Student: The target is multifunctional methyltransferase subunit TRM112-like protein: MKLLTHNMLTSHVKGVTKGYPLLIKATEVKVSEVEFNPNFVSRMIPKLEWSALVQAADGLGHLQDLPAELVTDYENNEDFLRKVHRVLLEVEVLEGCLQCPESGREFPISRGVPNMLLNEDEA

The starting nanobody, numbered sequentially, is: EVQLVESGGGLVQPGGSLRLSCAASGRISSIYQMGWYRQAPGKGRELVAGIIVALSSTGYADSVKGRFTISRDNAKNTLYLQMNSLRPEDTAVYYCAFLIFVITDDYIGIGDYWGQGTLVTVSS

Predicted starting complex, target first:
Amino acid sequence: MKLLTHNMLTSHVKGVTKGYPLLIKATEVKVSEVEFNPNFVSRMIPKLEWSALVQAADGLGHLQDLPAELVTDYENNEDFLRKVHRVLLEVEVLEGCLQCPESGREFPISRGVPNMLLNEDEA
Amino acid sequence: EVQLVESGGGLVQPGGSLRLSCAASGRISSIYQMGWYRQAPGKGRELVAGIIVALSSTGYADSVKGRFTISRDNAKNTLYLQMNSLRPEDTAVYYCAFLIFVITDDYIGIGDYWGQGTLVTVSS
């Protein structure tokens, strides 16, 4: 699971209203090279929940790769865009789970893919 | 704007077969996962079969293993459930549900989408 995907995932368990951000419980993390696209990263930044990305990066030991607040004029700051690119797209949770912060329901991650399928009475 | 439409439900005798279809329409960037759920009268909604797209992984409820087959047509964003050797206890409203990646100028996210349901009745 890339942190871009994590930033967009919410708990849809029946009755949950505060199911975001999901808590990452990683047992295996990989960092791998992804082709840098500054236009994509620049366009994605305003659509992100920045505090959730910083919290996820911190929990995975990548806090020093991101500032707590967005840099102004980041579109022209390639160093910043590369840091966001690394955290957003190059850090991958291979094994573990995502936990709903309200219900405590755990969604398994296998081979980098969260299983978000709901059980009986959860839908 | 994303819509799921189920079809193929109906009345069938025990031991018979049905094929359910679920067609997705609207703005879809990619489909993350797909599932068939069913709800019998007075019961909760249960997962029958599911696909995790990136893993090419399928799973089935124990009660339908060996009788039901989930499949999809990627080109048409359509999910299928082939139901064989049907039993009276398979009588339910069947729902399809997709977890879909949606990217627009104003939104990026993963949405949970449900069909309206199709009734399957297994009775002699």

Tutor: No binder here has been made or tested, so structures and outcomes alike are predictions.

Student: Binder G109, in CDR3, only grazes target M8. Hypothetically, would G109Y make binding worse or better?

Tutor: Far worse, by prediction. The variant has no reliable pose. Glycine may supply a backbone shape or a clearance that tyrosine cannot.

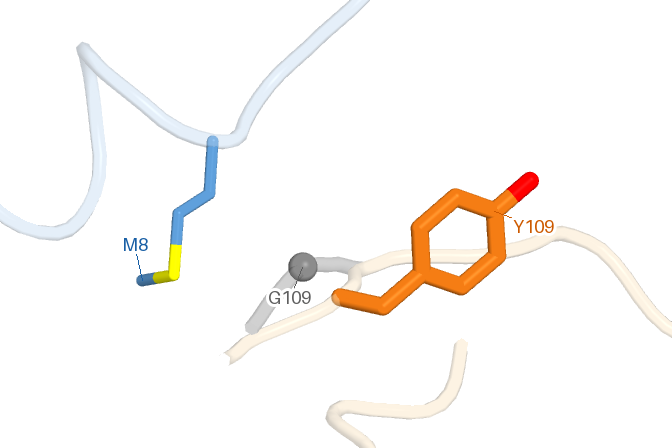
G109Y overlaid on the earlier pose near M8, with the old side chain gray, the new one orange and target residues blue. In every panel, a dashed line is a polar contact in that particular model; some don't hold up in repeat predictions, and the text doesn't count them.

Student: Binder Y32 rests on target P114 and hydrogen-bonds to its backbone, G50 brushes target L117, and F101 lies against target M8. What is the verdict on Y32A, G50L and F101H together: tighter, looser or the same?

Tutor: Much looser in the model, with no dependable placement. Lost aromatic packing or crowding at position 50 could be responsible, but the effects cannot be separated.

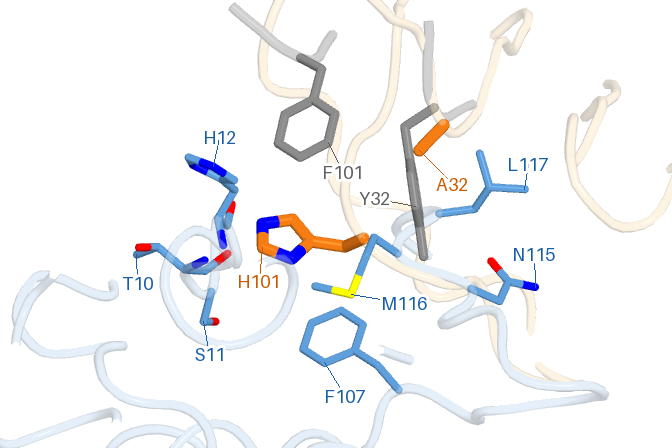
F101H and Y32A overlaid on the earlier pose, with target residues including H12, N115, M116 and L117.

Student: Binder L55 contacts target R111 and V113, D105 has a backbone hydrogen bond to target K47, and I108 contacts target M44 and K47. Is a variant with L55T, D105W and I108H likely to gain or lose affinity?

Tutor: It is predicted to lose a great deal, and its pose is uncertain. Two greasy contact residues become more polar, which plausibly weakens their packing.

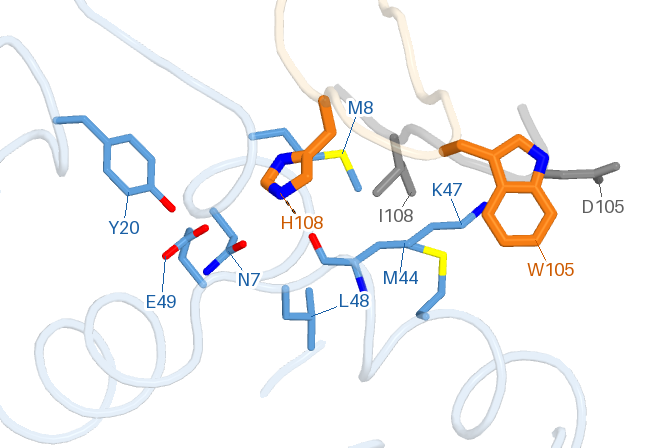
I108H and D105W, with target residues including M8, M44 and K47.

Student: Binder I110 sits against target M8 and L9. True or false: I110V, with L55R and D105A at those same R111/V113 and K47 contacts, would cost binding.

Tutor: True, the predicted loss is large, and no trustworthy pose emerges. Arginine might repel target R111, and valine might cover less of M8 and L9, but neither is tested alone.

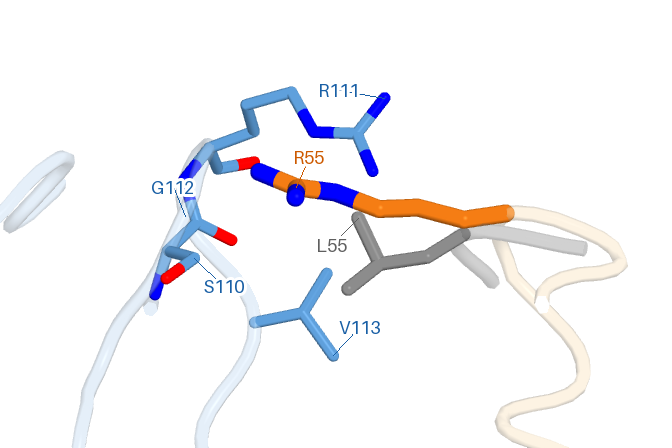
L55R overlaid on the earlier pose, near target S110, R111, G112 and V113.

Student: Binder Q33 lies against target M116 and L117 and hydrogen-bonds to their backbone. How does Q33L look alongside F101E and I108Q, at the contacts with target M8, M44 and K47?

Tutor: Very poor: predicted binding deteriorates and the placement is unreliable. Leucine cannot make glutamine's side-chain hydrogen bonds, and the other replacements bring polar groups to a methionine patch. Either could matter.

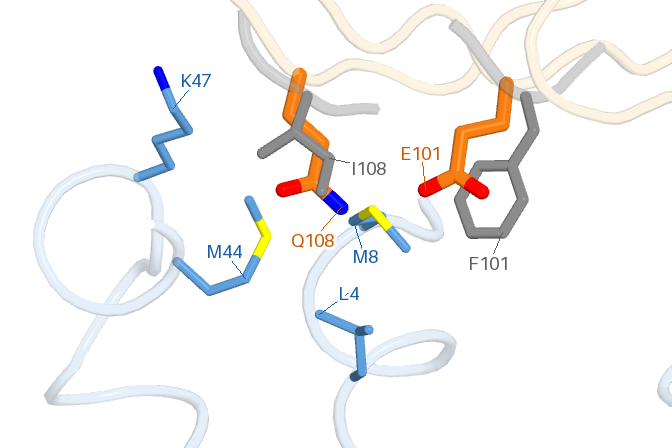
I108Q and F101E overlaid on the earlier pose, near target L4, M8, M44 and K47.

Student: Binder D112, in CDR3, leans on target H12. Which binds more tightly, the D112F variant or the template, still our starting design?

Tutor: The variant, by prediction, and it becomes the template. F112 keeps H12 and reaches target L118, while binder Q33 gains contact with target N115 and a hydrogen bond to the P114 backbone. A hydrophobic side chain probably suits this spot better than a charge.

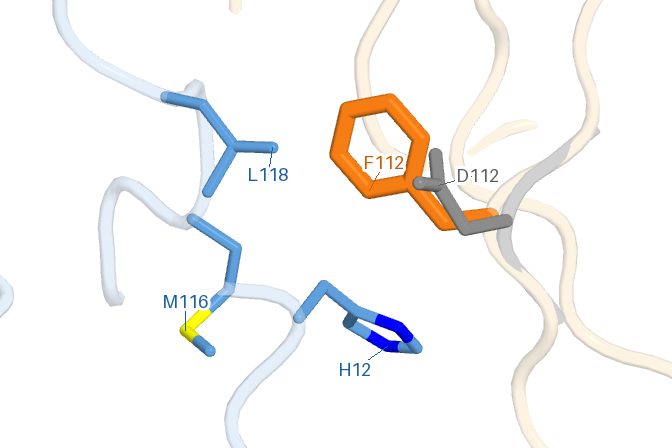
D112F with target H12, M116 and L118.

Student: Binder S57, in CDR2, has no steady contact. D105 still has its backbone bond to target K47, and I108 touches target M8, M44 and K47. Would S57E, D105P and I108P make binding worse or better?

Tutor: Worse, the model says. E57 forms a salt bridge with target R111, but P105 loses the K47 hydrogen bond and P108 loses M44. The prolines may restrict CDR3 enough to outweigh the new charge pair.

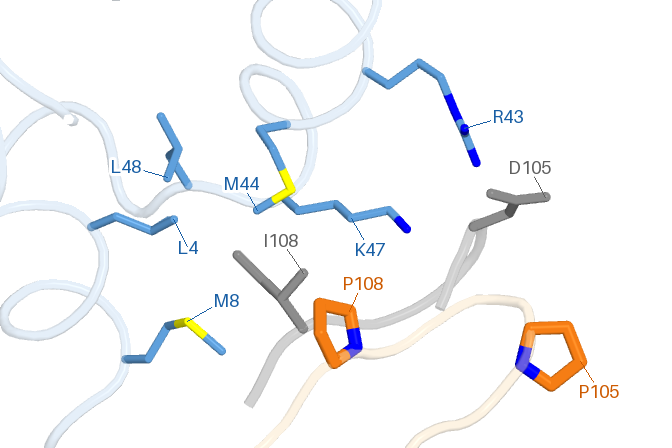
I108P and D105P, with target residues including M8, M44 and K47.

Student: Binder S29, S57 and V102 all lack steady target contacts. Your verdict on S29F, S57E and V102L: tighter, looser or the same?

Tutor: Much tighter, as computed, so all three enter the template. E57 again pairs with target R111, while F29 and L102 make no lasting contact. Binder T104 gains a backbone hydrogen bond to target K47, and I110 gains backbone bonds to target M8 and H12, though Q33 loses its bond to L117. The salt bridge is an appealing explanation, but the other replacements may help shape the loops.

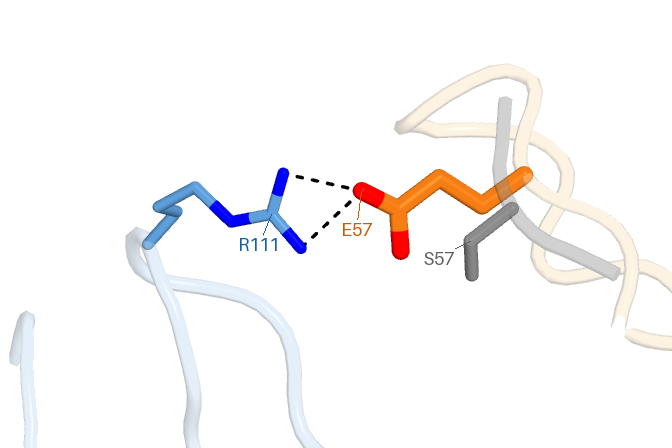
S57E with target R111.

Student: Binder G35 skims target L117, I103 rests on target K47, and T104 has that backbone bond to K47. Would G35T, I103F and T104R likely gain or lose affinity?

Tutor: A large loss is predicted. T35 presses against L117, F103 shifts to target M8 and M44, and R104 loses the hydrogen bond. Binder Y37 also loses its packing against target L118. Arginine beside lysine may be unfavorable, though it is not the only suspect.

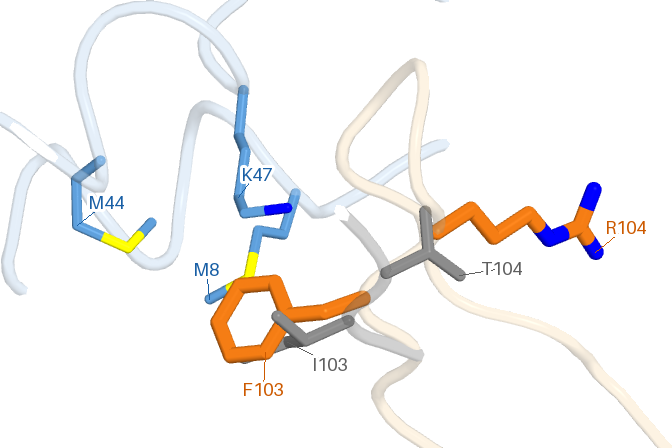
I103F and T104R with target M8, M44 and K47.

Student: Binder D105 has its backbone bond to target K47, G111 grazes target H12, and F112 contacts H12 and L118. True or false: D105T, G111L and F112L would cost binding.

Tutor: False; predicted binding improves, and this is the new template. T105 keeps the bond, which evidently needs no negative charge. L111 only grazes H12, L112 keeps H12 without L118, and binder Q33 stops resting on target L117. These contacts do not explain the gain.

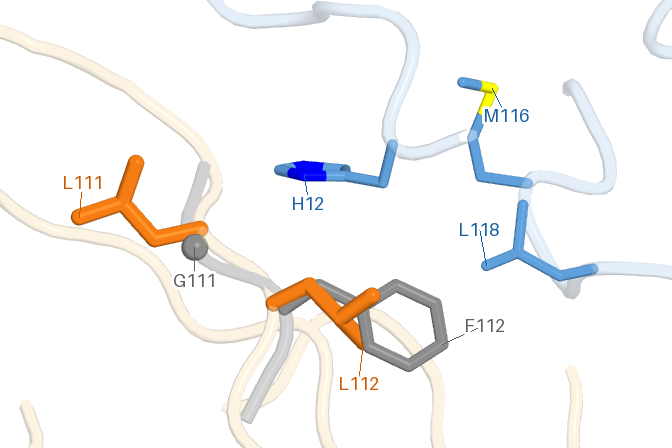
F112L and G111L with target H12, M116 and L118.

Student: Binder Y32 now touches target L9, L55 lies against target R111 and V113, and E57 pairs with R111. How do Y32F, L55V and E57I look?

Tutor: Very poor, with predicted binding well down. F32 touches target T5, L9 and P114, but V55 scarcely reaches V113 and I57 cannot form the salt bridge. Binder I52 trades target L117 for V113, A54 loses V113, and T104 loses its K47 bond. A weakened CDR2 grip is a likely cause.

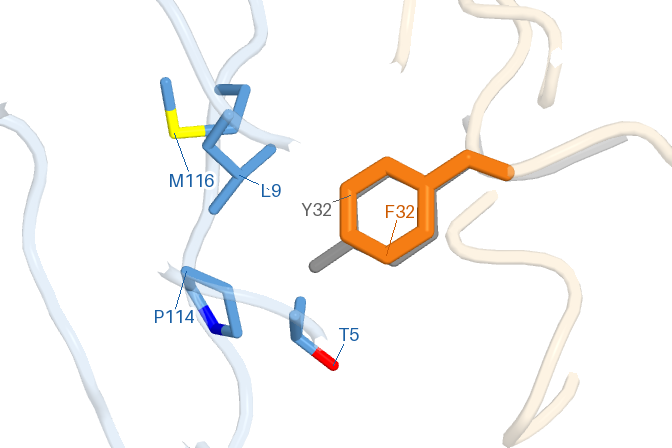
Y32F with target T5, L9, P114 and M116.

Student: Binder I52, in CDR2, nestles against target N115 and L117. Between the I52M variant and the template, which binds more tightly?

Tutor: The template, by a wide predicted margin. The variant has no convincing pose. Methionine is hydrophobic too, so isoleucine's compact, branched shape probably matters.

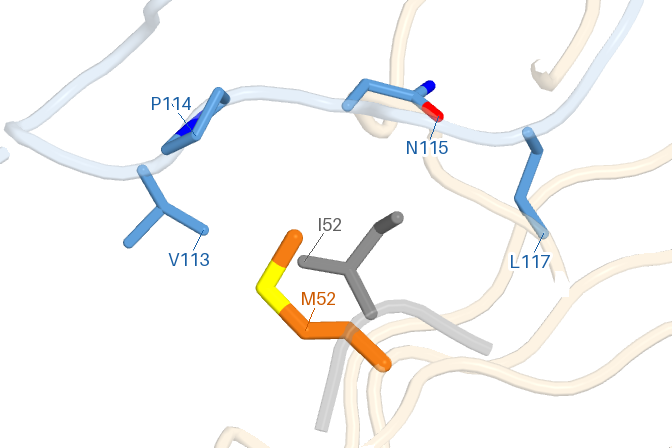
I52M overlaid on the earlier pose, near target V113, P114, N115 and L117.

Student: Binder L111 makes only glancing contact with target H12. Hypothetically, would L111M make binding worse or better?

Tutor: Neither, in the prediction, so the template keeps leucine. M111 is just as peripheral, which may be why the exchange matters so little.

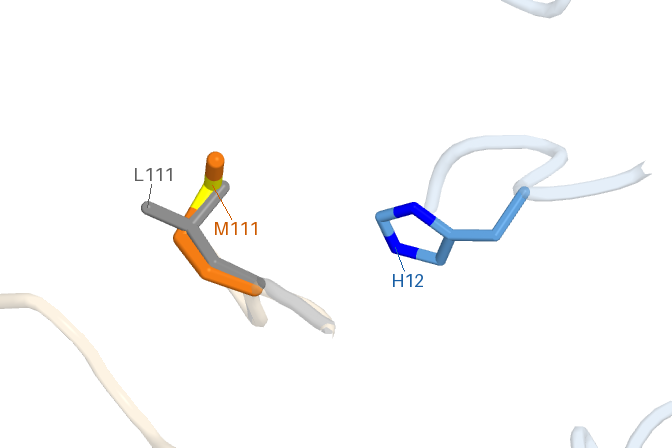
L111M with target H12.

Student: Binder Y32 touches target L9, L55 touches target R111 and V113, and I103 touches target K47. Tighter, looser or the same with Y32W, L55W and I103D?

Tutor: Far looser as modelled, and the binder adopts a different pose. D103 forms a salt bridge with K47, but neither tryptophan holds a steady contact. The large rings may not fit the original arrangement.

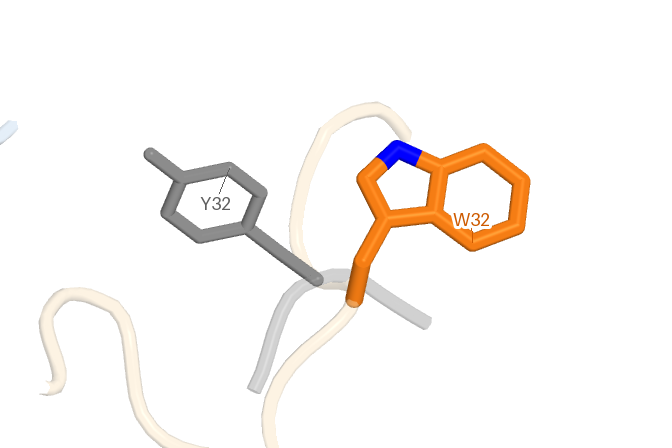
Y32W with the old binder overlaid on the new pose, and no target residue close enough to draw.

Student: Binder I52 contacts target N115 and L117, while L111 brushes target H12 and L112 rests on it. Should I52Y, L111I and L112I gain or lose affinity?

Tutor: They are predicted to lose a lot. Y52 touches target V113 instead, I111 loses contact, and I112 keeps H12. Binder Y37 and L99 pick up target L117, while Y37 and R45 lose target A123. Tyrosine may be too bulky at 52, though it is not isolated here.

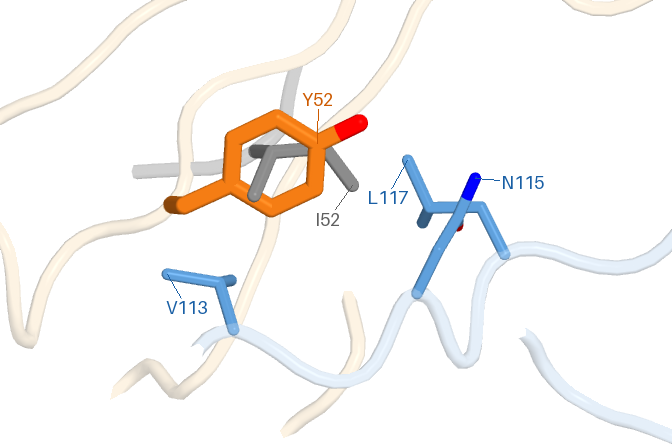
I52Y with target V113, N115 and L117.

Student: Binder E57 pairs with target R111, G109 skims target M8, and L112 contacts target H12. True or false: E57S, G109P and L112Y would cost binding.

Tutor: True, and heavily, according to the prediction. Y112 adds contact with target L118 and a hydrogen bond to its backbone, but S57 loses the salt bridge. P109 still only skims M8, and binder I103 leaves target K47. The missing charge pair or a stiffened CDR3 could outweigh the additions.

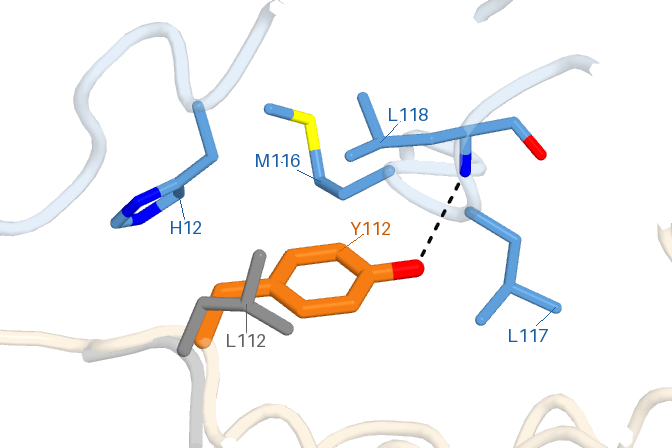
L112Y with target H12, M116, L117 and L118.

Student: How does I52H look, at the binder's contact with target N115 and L117?

Tutor: Poor; modelled binding deteriorates. H52 keeps N115 but loses L117, and binder A54 loses target V113, although Y32 and Q33 gain contacts nearby. A flat, polar ring probably fits beside L117 less well than isoleucine.

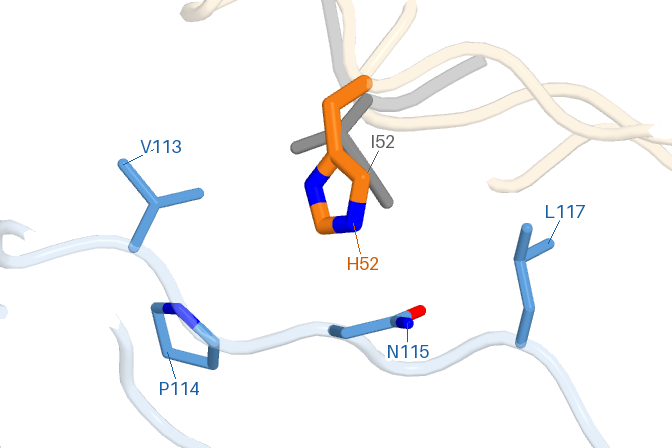
I52H with target V113, P114, N115 and L117.

Student: Which design is best overall?

Tutor: The template carrying S29F, S57E, V102L, D105T, G111L and D112L. Its predicted binding is far better than the start's, and its interface is modelled with confidence: EVQLVESGGGLVQPGGSLRLSCAASGRIFSIYQMGWYRQAPGKGRELVAGIIVALSETGYADSVKGRFTISRDNAKNTLYLQMNSLRPEDTAVYYCAFLIFLITTDYIGILLYWGQGTLVTVSS

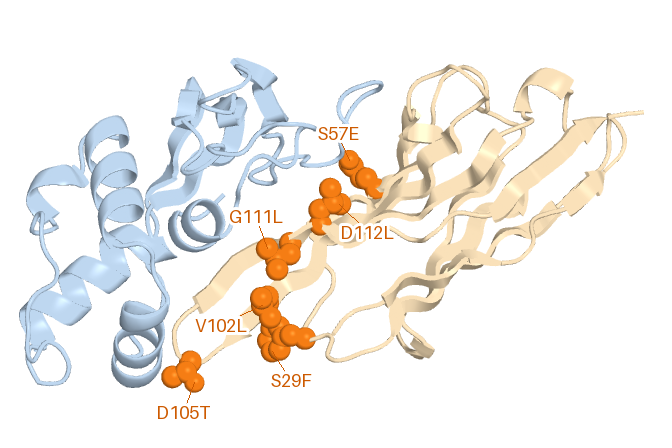
The final complex, with the target pale blue, the binder pale orange and side chains that differ from the start as orange spheres.

Student: What does this target want from a binder?

Tutor: The predictions favor hydrophobic packing held in place by backbone hydrogen bonds. Along the target's loop from R111 to L118, they favor compact, branched I52 against N115 and L117, A54 and L55 against V113, and probably a negative charge at 57 facing R111. Binder Q33 and Y37 supply polar groups for the target's backbone, and L99 covers its M116.

Around target M8, L9, M44 and K47, the favored binder residues are greasy or aromatic: Y32, F101, I103, I108 and I110. T104 and T105 add backbone bonds to K47. Beside target H12, position 112 seems to prefer a hydrophobic residue to aspartate, while 111 accepts leucine or methionine.

The clearest things to avoid are tyrosine at 109 and methionine or histidine at 52, each unfavorable alone. Prolines in CDR3, polar residues at 101 or 108, and replacing L55 or E57 also look risky, though that evidence comes only from combined replacements.